# Swapping side chains in an antibody Fv against RICGR_0110

Our target is the UPF0125 protein RICGR_0110, from Gammaproteobacteria.

Here is its sequence: MPFFQVDVVFADRSGEKIISILVPPNTCILAAIKLSGILLHFPQIHFKKNKVGIFGKLCTLDTPINAGDRIEIYQPLLIDPKKIRVNRAQKQKTSPYR

And here is our starting Fv, numbered sequentially along each chain: VH: QVQLQESGPGLVKPSETLSLTCTVSGFDLDNVNIHWVRQAPGKGLEWLGVINYLEVTKYNTPFTSRLTISVDTSKNQFSLKLSSVTAADTAVYYCARQKRQSLEHWGQGTLVTVSS VL: EIVLTQSPDFQSVTPKEKVTITCRASQSVFNDLHWYQQKPDQSPKLLIKHATTLQSGIPSRFSGSGSGTDFTLTINSLEAEDAATYYCQQSQIIRWTFGQGTKLEIK

Co-folded model of the target and the binder:
């Protein structure tokens, strides 16, 4: 099974950040989030407070992902997934990190 | 308030491993990123890497084979190990806390000299 | 890698004059550009975050401007205590980078 592309997205008051990564088969949400480096951009993300999902649908951290998935990390104060899906920030693209 | 304190041996022989700790206080470790930055005497700042409490790390490219950054949350300590040191690794080493996108809190720094 | 190039490397300045330091990025960093001051034998101190936002406790004579690839730090009326080395730093891409530094000395 080849590597496939997914997007990892987080929005705060300043805007939305989208990081595109290539992941191996059998990658889960948590592994993709860690690989993207988005946690290093946003130290405020904490999984006890920030829920996650795919295309607005809430998921657990161990949920398997598929090619083209948009993995979303939601604000604790904004529980409506539809508001999180608004793409107003400039897209940022990165390769997998060490 | 927020405090970071680097500690380490001061003198390291060439080819050995440089080991430093950064002891932190005044903030929760659950949502913190700690960066390591060094500065050779008379030179500029060089970013080494970053770690969070989940042990997600990123290292500066020249150091990926020699550098390990780790965390022990039970001790409020972050650690840096740099293997196979040479004189070029002589520097003041800082740990710093990222808040949002910048380094708001810095330790005092500790000088490490690599010398026979 | 995003390379940050500062200008000038060194400047000798007279108190009360206006000082301008520039930072040029090798690619756009949008507003993810920050300025630090480092006095001799001290740790760096954050001055300006996100290109233009003055950090709490920093005198208003300091200001930042620019976006994209070209950024400026301005000290509007230099004071003797401002003699230091100044660094820009980008946070757009993890593998953060610093500029090479600009040293200011008092004439």

Every structure and binding outcome we discuss is a computed prediction; nothing is measured.

## Heavy-chain N31H and Y53M, light-chain F30H and Q92L

We begin with heavy-chain N31H and Y53M plus light-chain F30H and Q92L, and the modelled interaction gets weaker. There are new contacts: heavy-chain His31 reaches beyond target His46 to Pro43 and Gln44, and light-chain His30 hydrogen-bonds to target Asn87. Light-chain Leu92 keeps the backbone hydrogen bond to target Lys17. But heavy-chain Tyr53 rests against His46 and methionine does not, so losing that ring may outweigh the gains.

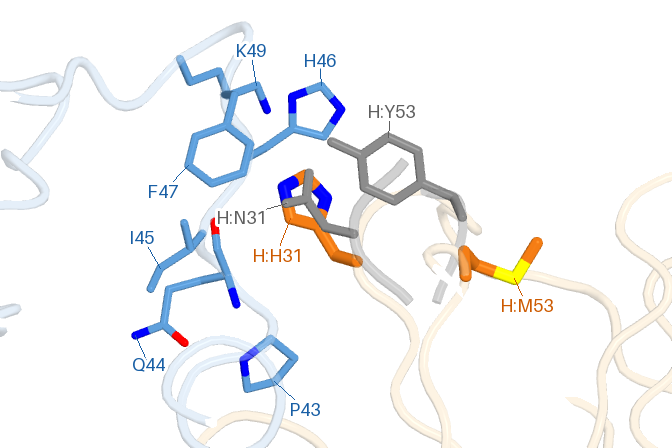
Heavy-chain N31H and Y53M, with old side chains gray, new ones orange, and target residues including Pro43, Gln44 and His46 blue. Here and below, any dashes link polar atoms that lie close in one sampled model; the text follows the consensus of the predictions, so the two can differ.

## Heavy-chain N31G and K58D

Pairing heavy-chain N31G with K58D is expected to hurt. Asn31 lies against target His46, which glycine, lacking a side chain, only grazes. Position 58 brushes target Leu40 either way. Lost packing or a floppier loop could be responsible, and the starting design remains our baseline.

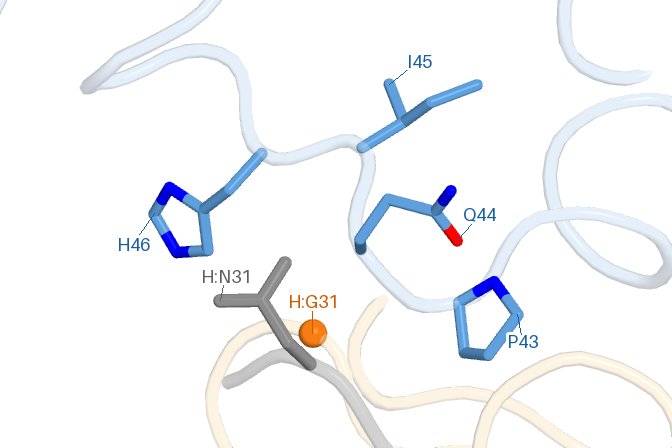
Heavy-chain N31G beside target Pro43, Gln44 and His46.

## Heavy-chain L54M and T57Y, light-chain D32Y and Q92E

This mutant combines heavy-chain L54M and T57Y with light-chain D32Y and Q92E, and it is predicted to improve binding. Where light-chain Gln92 offers target Lys17 a backbone hydrogen bond, the negatively charged glutamate forms a salt bridge.

The other contacts are faint. Heavy-chain Met54 sits more loosely on target Phe47 than leucine does, heavy-chain position 57 still skims target Leu40, and light-chain Tyr32 just reaches target Ser14. Charge pairing is the likeliest explanation, though it is not isolated. All four swaps enter the baseline.

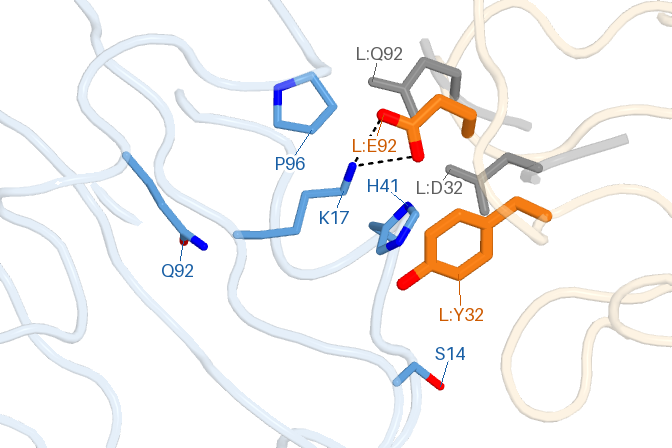
Light-chain Q92E and D32Y with target Ser14, Lys17 and His41.

## Heavy-chain N33M, K58M and Q101Y, light-chain I94L

With heavy-chain N33M, K58M and Q101Y and light-chain I94L, the modelled interaction gets much weaker. The Fv cannot be placed reliably, so we have only the old contacts to go on. Heavy-chain Asn33 and Gln101 hydrogen-bond to the target backbone at Leu40 and His41, respectively, and bulkier replacements without their amides plausibly disrupt that fit.

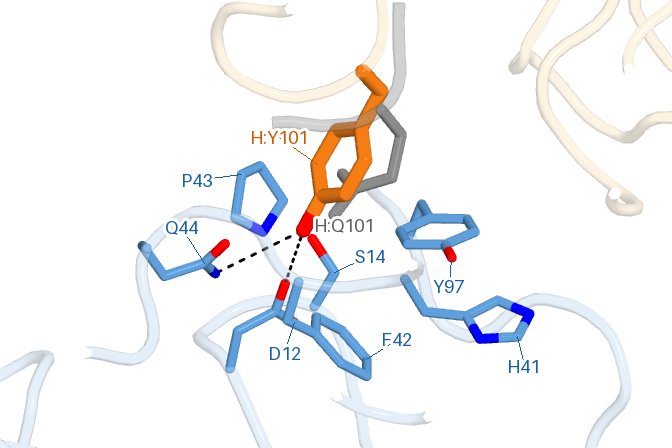
Heavy-chain Q101Y near target His41, Phe42 and Pro43.

## Heavy-chain K58E, light-chain Y32Q

Now take heavy-chain K58E with light-chain Y32Q, which is predicted to boost binding. Both positions stay marginal: Glu58 adds a touch on target Tyr97, and Gln32 skims target His41 instead of Ser14. Elsewhere, though, His41 gains packing from heavy-chain Gln101 and a hydrogen bond from the backbone of light-chain Ser91, while heavy-chain Asn33 loses its packing against target Leu40. The benefit may therefore be indirect. We carry both swaps forward.

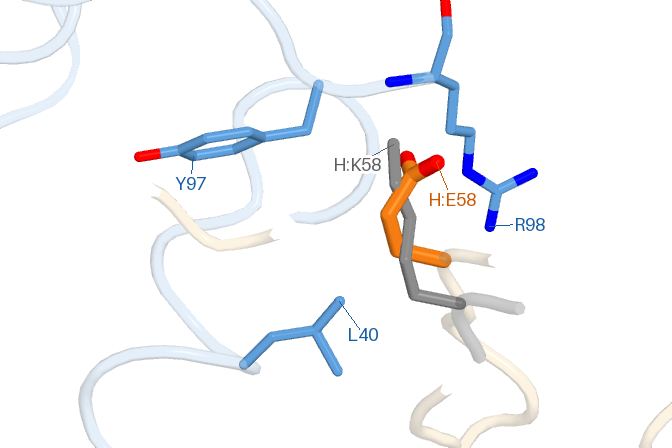
Heavy-chain K58E with target Leu40, Tyr97 and Arg98.

## Heavy-chain V56M, light-chain E92Y

Heavy-chain V56M and light-chain E92Y together are predicted to impair binding severely. Met56 keeps valine's contacts with target Lys34 and Leu40 and adds Leu39. But uncharged Tyr92 gives up the salt bridge to target Lys17. In the heavy chain, Met54 also leaves target Phe47, and Gln98 loses its hydrogen bond to the Leu40 backbone. This supports a role for the salt bridge, without clearing the larger residue at 56.

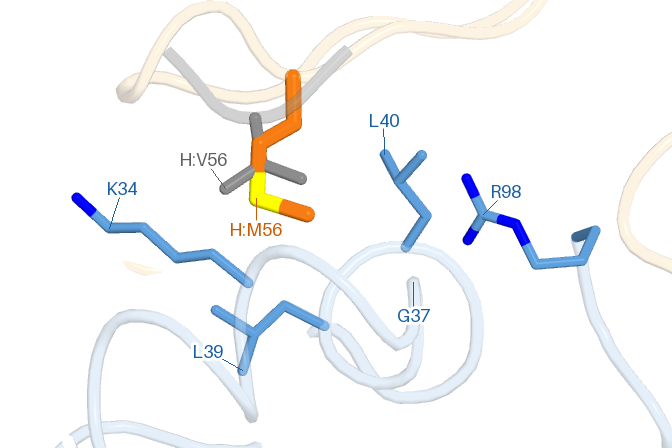
Heavy-chain V56M among target Lys34, Leu39 and Leu40.

## Heavy-chain D30N and R100D

Making heavy-chain D30N and R100D leaves predicted binding essentially unchanged. Asn30 still leans on target His46 but lacks aspartate's hydrogen bond to it. Meanwhile, Asp100 grazes target His41 and Pro43, replacing an arginine that sits near the like-charged target Arg13. A lost bond and a relieved repulsion might cancel. We keep neither swap.

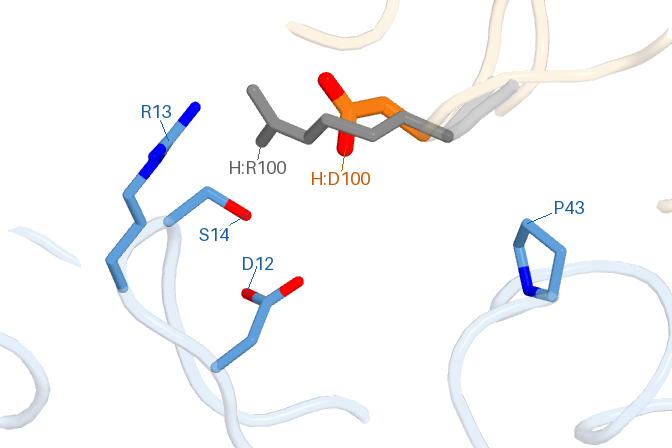
Heavy-chain R100D near target Asp12, Arg13 and Pro43.

## Light-chain I94V and R95D

The neighboring light-chain swaps I94V and R95D are expected to hurt badly. Ile94 contacts target Leu40, His41 and Tyr97; valine, one carbon smaller, holds none of them here. Position 95 makes no lasting contact either way, although its charge reversal could disturb the loop. In the heavy chain, Asn33 and Glu58 gain packing against Leu40, but Asp30 loses its hydrogen bond to target His46.

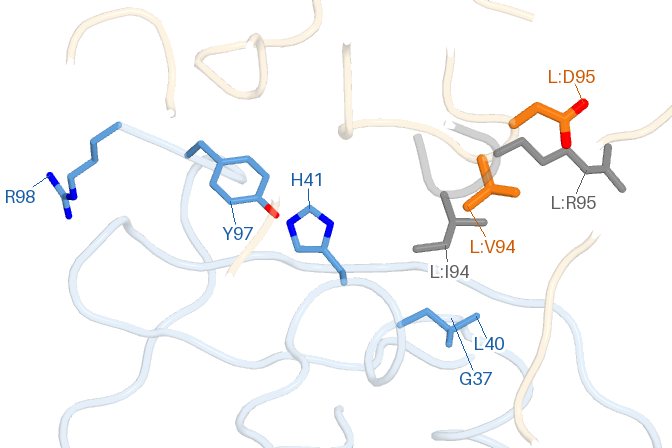
Light-chain I94V and R95D with target Leu40, His41 and Tyr97.

## Heavy-chain R100G, light-chain I94V

When light-chain I94V comes with heavy-chain R100G, the modelled interaction weakens. The Fv shifts, and Val94 meets target Gly37 and Leu40 but misses isoleucine's contacts with His41 and Tyr97. Gly100 removes the positive charge near target Arg13, yet may make its loop too flexible. Either swap could carry the cost.

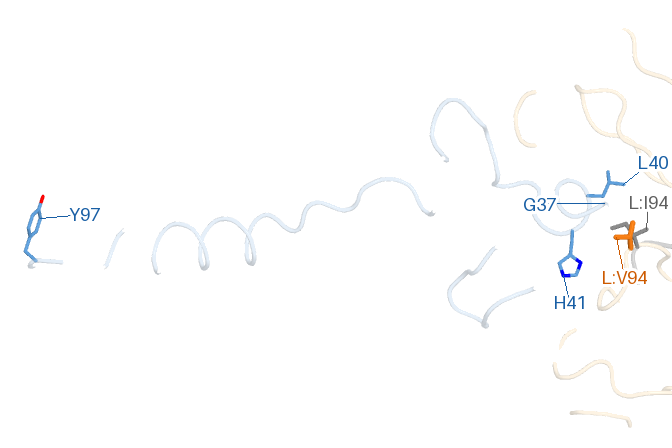
Light-chain I94V beside target Gly37, Leu40, His41 and Tyr97.

## Heavy-chain D30F, N33W and Y57Q, light-chain F30Y

Next come heavy-chain D30F, N33W and Y57Q with light-chain F30Y, a set predicted to diminish binding sharply. No trustworthy arrangement of the complex emerges. In the baseline heavy chain, Asp30 hydrogen-bonds to target His46, Asn33 bonds to the target backbone at Leu40, and Tyr57 lies against target Arg98. Large aromatics may not fit where those two small polar residues sit.

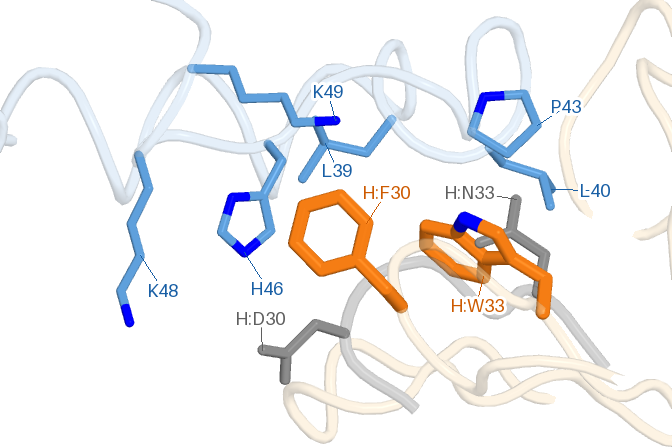
Heavy-chain N33W and D30F with target Leu40, Pro43 and His46.

## Light-chain F30D and I93E

Adding two acids, light-chain F30D and I93E, makes little difference to the modelled interaction. Neither position holds a persistent target contact before or after, which probably explains the tolerance. The baseline stays as it is.

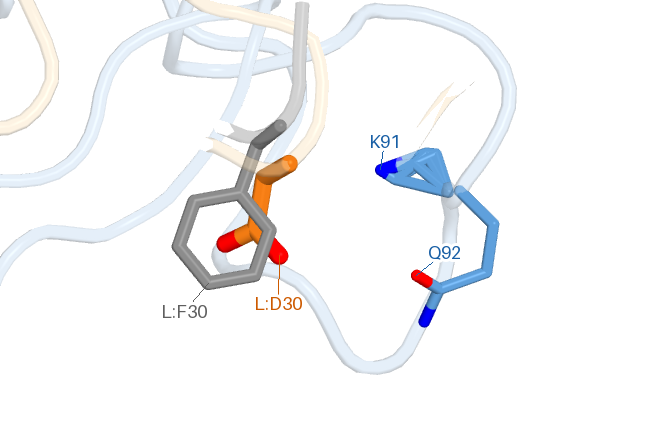
Light-chain F30D with target Lys91 and Gln92.

## Heavy-chain N31S and Q101L

The mutant with heavy-chain N31S and Q101L is predicted to impair binding greatly. Position 31 makes only glancing contacts in either form. Leu101 still presses against target His41, but its hydrocarbon side chain cannot make glutamine's hydrogen bond to that residue's backbone. Light-chain Ser91 loses its bond to His41 too.

Within the heavy chain, Asn33 gains packing against target Leu40 as Asn52 loses it, and Arg100 forms a salt bridge with target Asp12. Apparently those gains cannot replace the hydrogen bonds around His41.

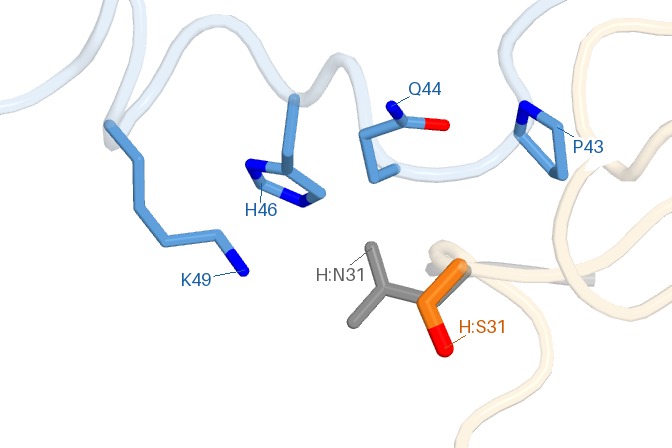
Heavy-chain N31S near target Pro43, Gln44, His46 and Lys49.

## Heavy-chain R100S, light-chain I94T

Combine heavy-chain R100S with light-chain I94T, and the modelled interaction gets stronger. Ser100 removes the like charge near target Arg13. Of isoleucine's target contacts, Thr94 keeps only Leu40, but the Fv shifts and light-chain Gln32 settles against target His41.

Notice that aspartate and glycine also remove the positive charge at 100, and that valine is about threonine's size, yet their mutants bring no predicted gain. The advantage may lie in how this particular pair reseats the Fv. Both swaps join the baseline.

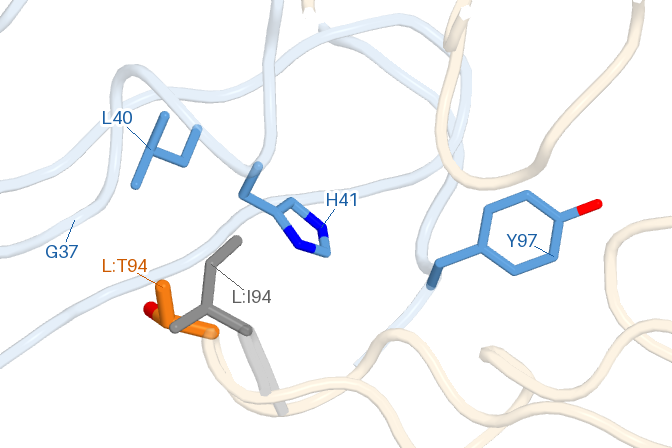
Light-chain I94T beside target Gly37, Leu40, His41 and Tyr97.

## Heavy-chain V50P, light-chain F30D

Heavy-chain V50P with light-chain F30D is expected to hurt a great deal. In this baseline, light-chain Phe30 lies against target Arg98, and aspartate loses that contact, so a previously tolerated swap may now be costly. Heavy-chain Pro50 keeps valine's contact with target Leu40, but proline could strain the backbone. We cannot separate the two effects.

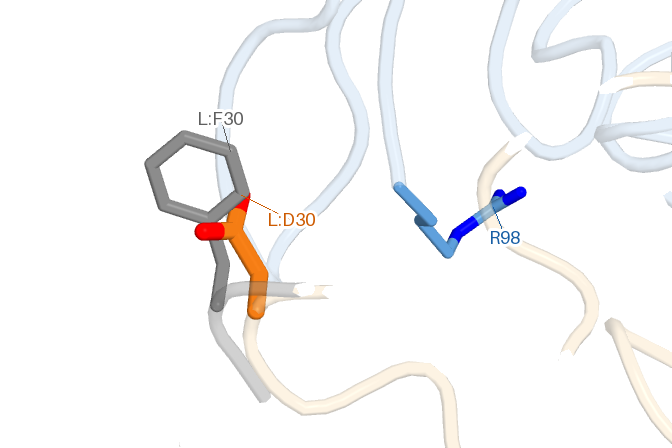
Light-chain F30D with target Arg98.

## Heavy-chain N31D, N52R and Y57N, light-chain S91H

With heavy-chain N31D, N52R and Y57N and light-chain S91H, the modelled interaction becomes far weaker. The complex is too uncertain for us to read new contacts. In the baseline, these heavy-chain positions only skim target Leu39, Leu40 or Pro43, while the light-chain Ser91 backbone bonds to target His41. Crowding by arginine or histidine is possible, but that is a guess.

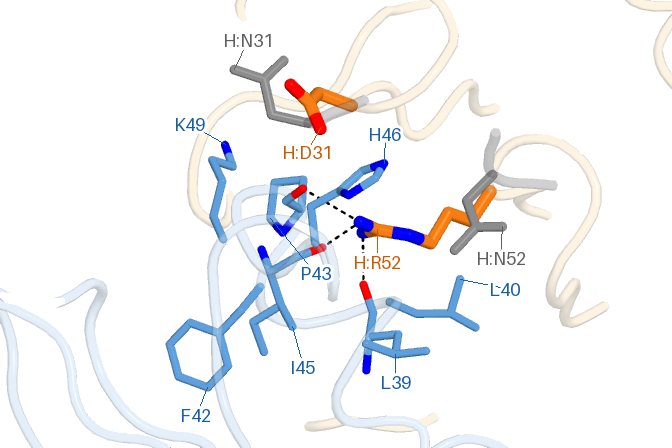
Heavy-chain N52R and N31D with target Leu39, Leu40, Pro43 and His46.

## What this target wants from a binder

Our best design carries heavy-chain L54M, T57Y, K58E and R100S, with light-chain D32Q, Q92E and I94T. Its interface is confidently modelled, and it is predicted to bind far more strongly than the start.

Here is its sequence: VH: QVQLQESGPGLVKPSETLSLTCTVSGFDLDNVNIHWVRQAPGKGLEWLGVINYMEVYEYNTPFTSRLTISVDTSKNQFSLKLSSVTAADTAVYYCARQKSQSLEHWGQGTLVTVSS VL: EIVLTQSPDFQSVTPKEKVTITCRASQSVFNQLHWYQQKPDQSPKLLIKHATTLQSGIPSRFSGSGSGTDFTLTINSLEAEDAATYYCQQSEITRWTFGQGTKLEIK

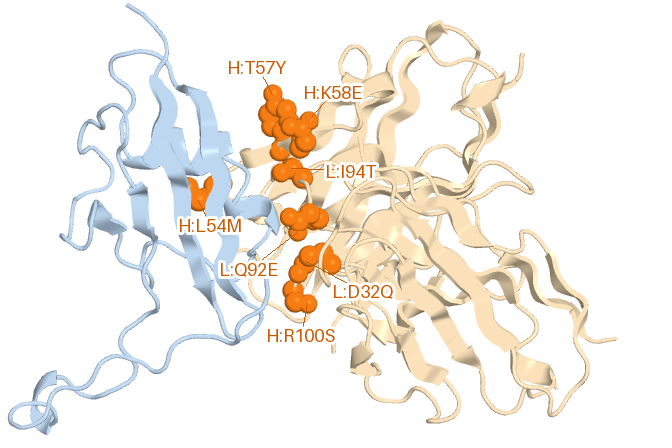
The whole final complex, with the target pale blue, the binder pale orange, and side chains that differ from the start as orange spheres.

So, the predictions favor amide side chains that hydrogen-bond to the target backbone at Leu40 and His41: heavy-chain Asn33, Gln98 and Gln101. Light-chain Gln32 and the backbone of light-chain Ser91 also hold His41, while compact side chains surround Leu40, namely heavy-chain Val50 and Val56 and light-chain Thr94.

Around that center, they favor an acid at light-chain 92, pairing with target Lys17 and Arg98, and an aromatic at light-chain 30 against Arg98. In the heavy chain, Asp30 and the Tyr53 ring meet target His46, hydrophobic Met54 meets target Phe47, and small, neutral Ser100 does well alongside light-chain Thr94.

They argue against bulk at heavy-chain 33, dropping the amide at heavy-chain 101, and losing the charge at light-chain 92. Mutants with valine at light-chain 94, or new glycines or prolines at the interface, also fare poorly. Since every mutant changes several things at once, each of these preferences remains an inference.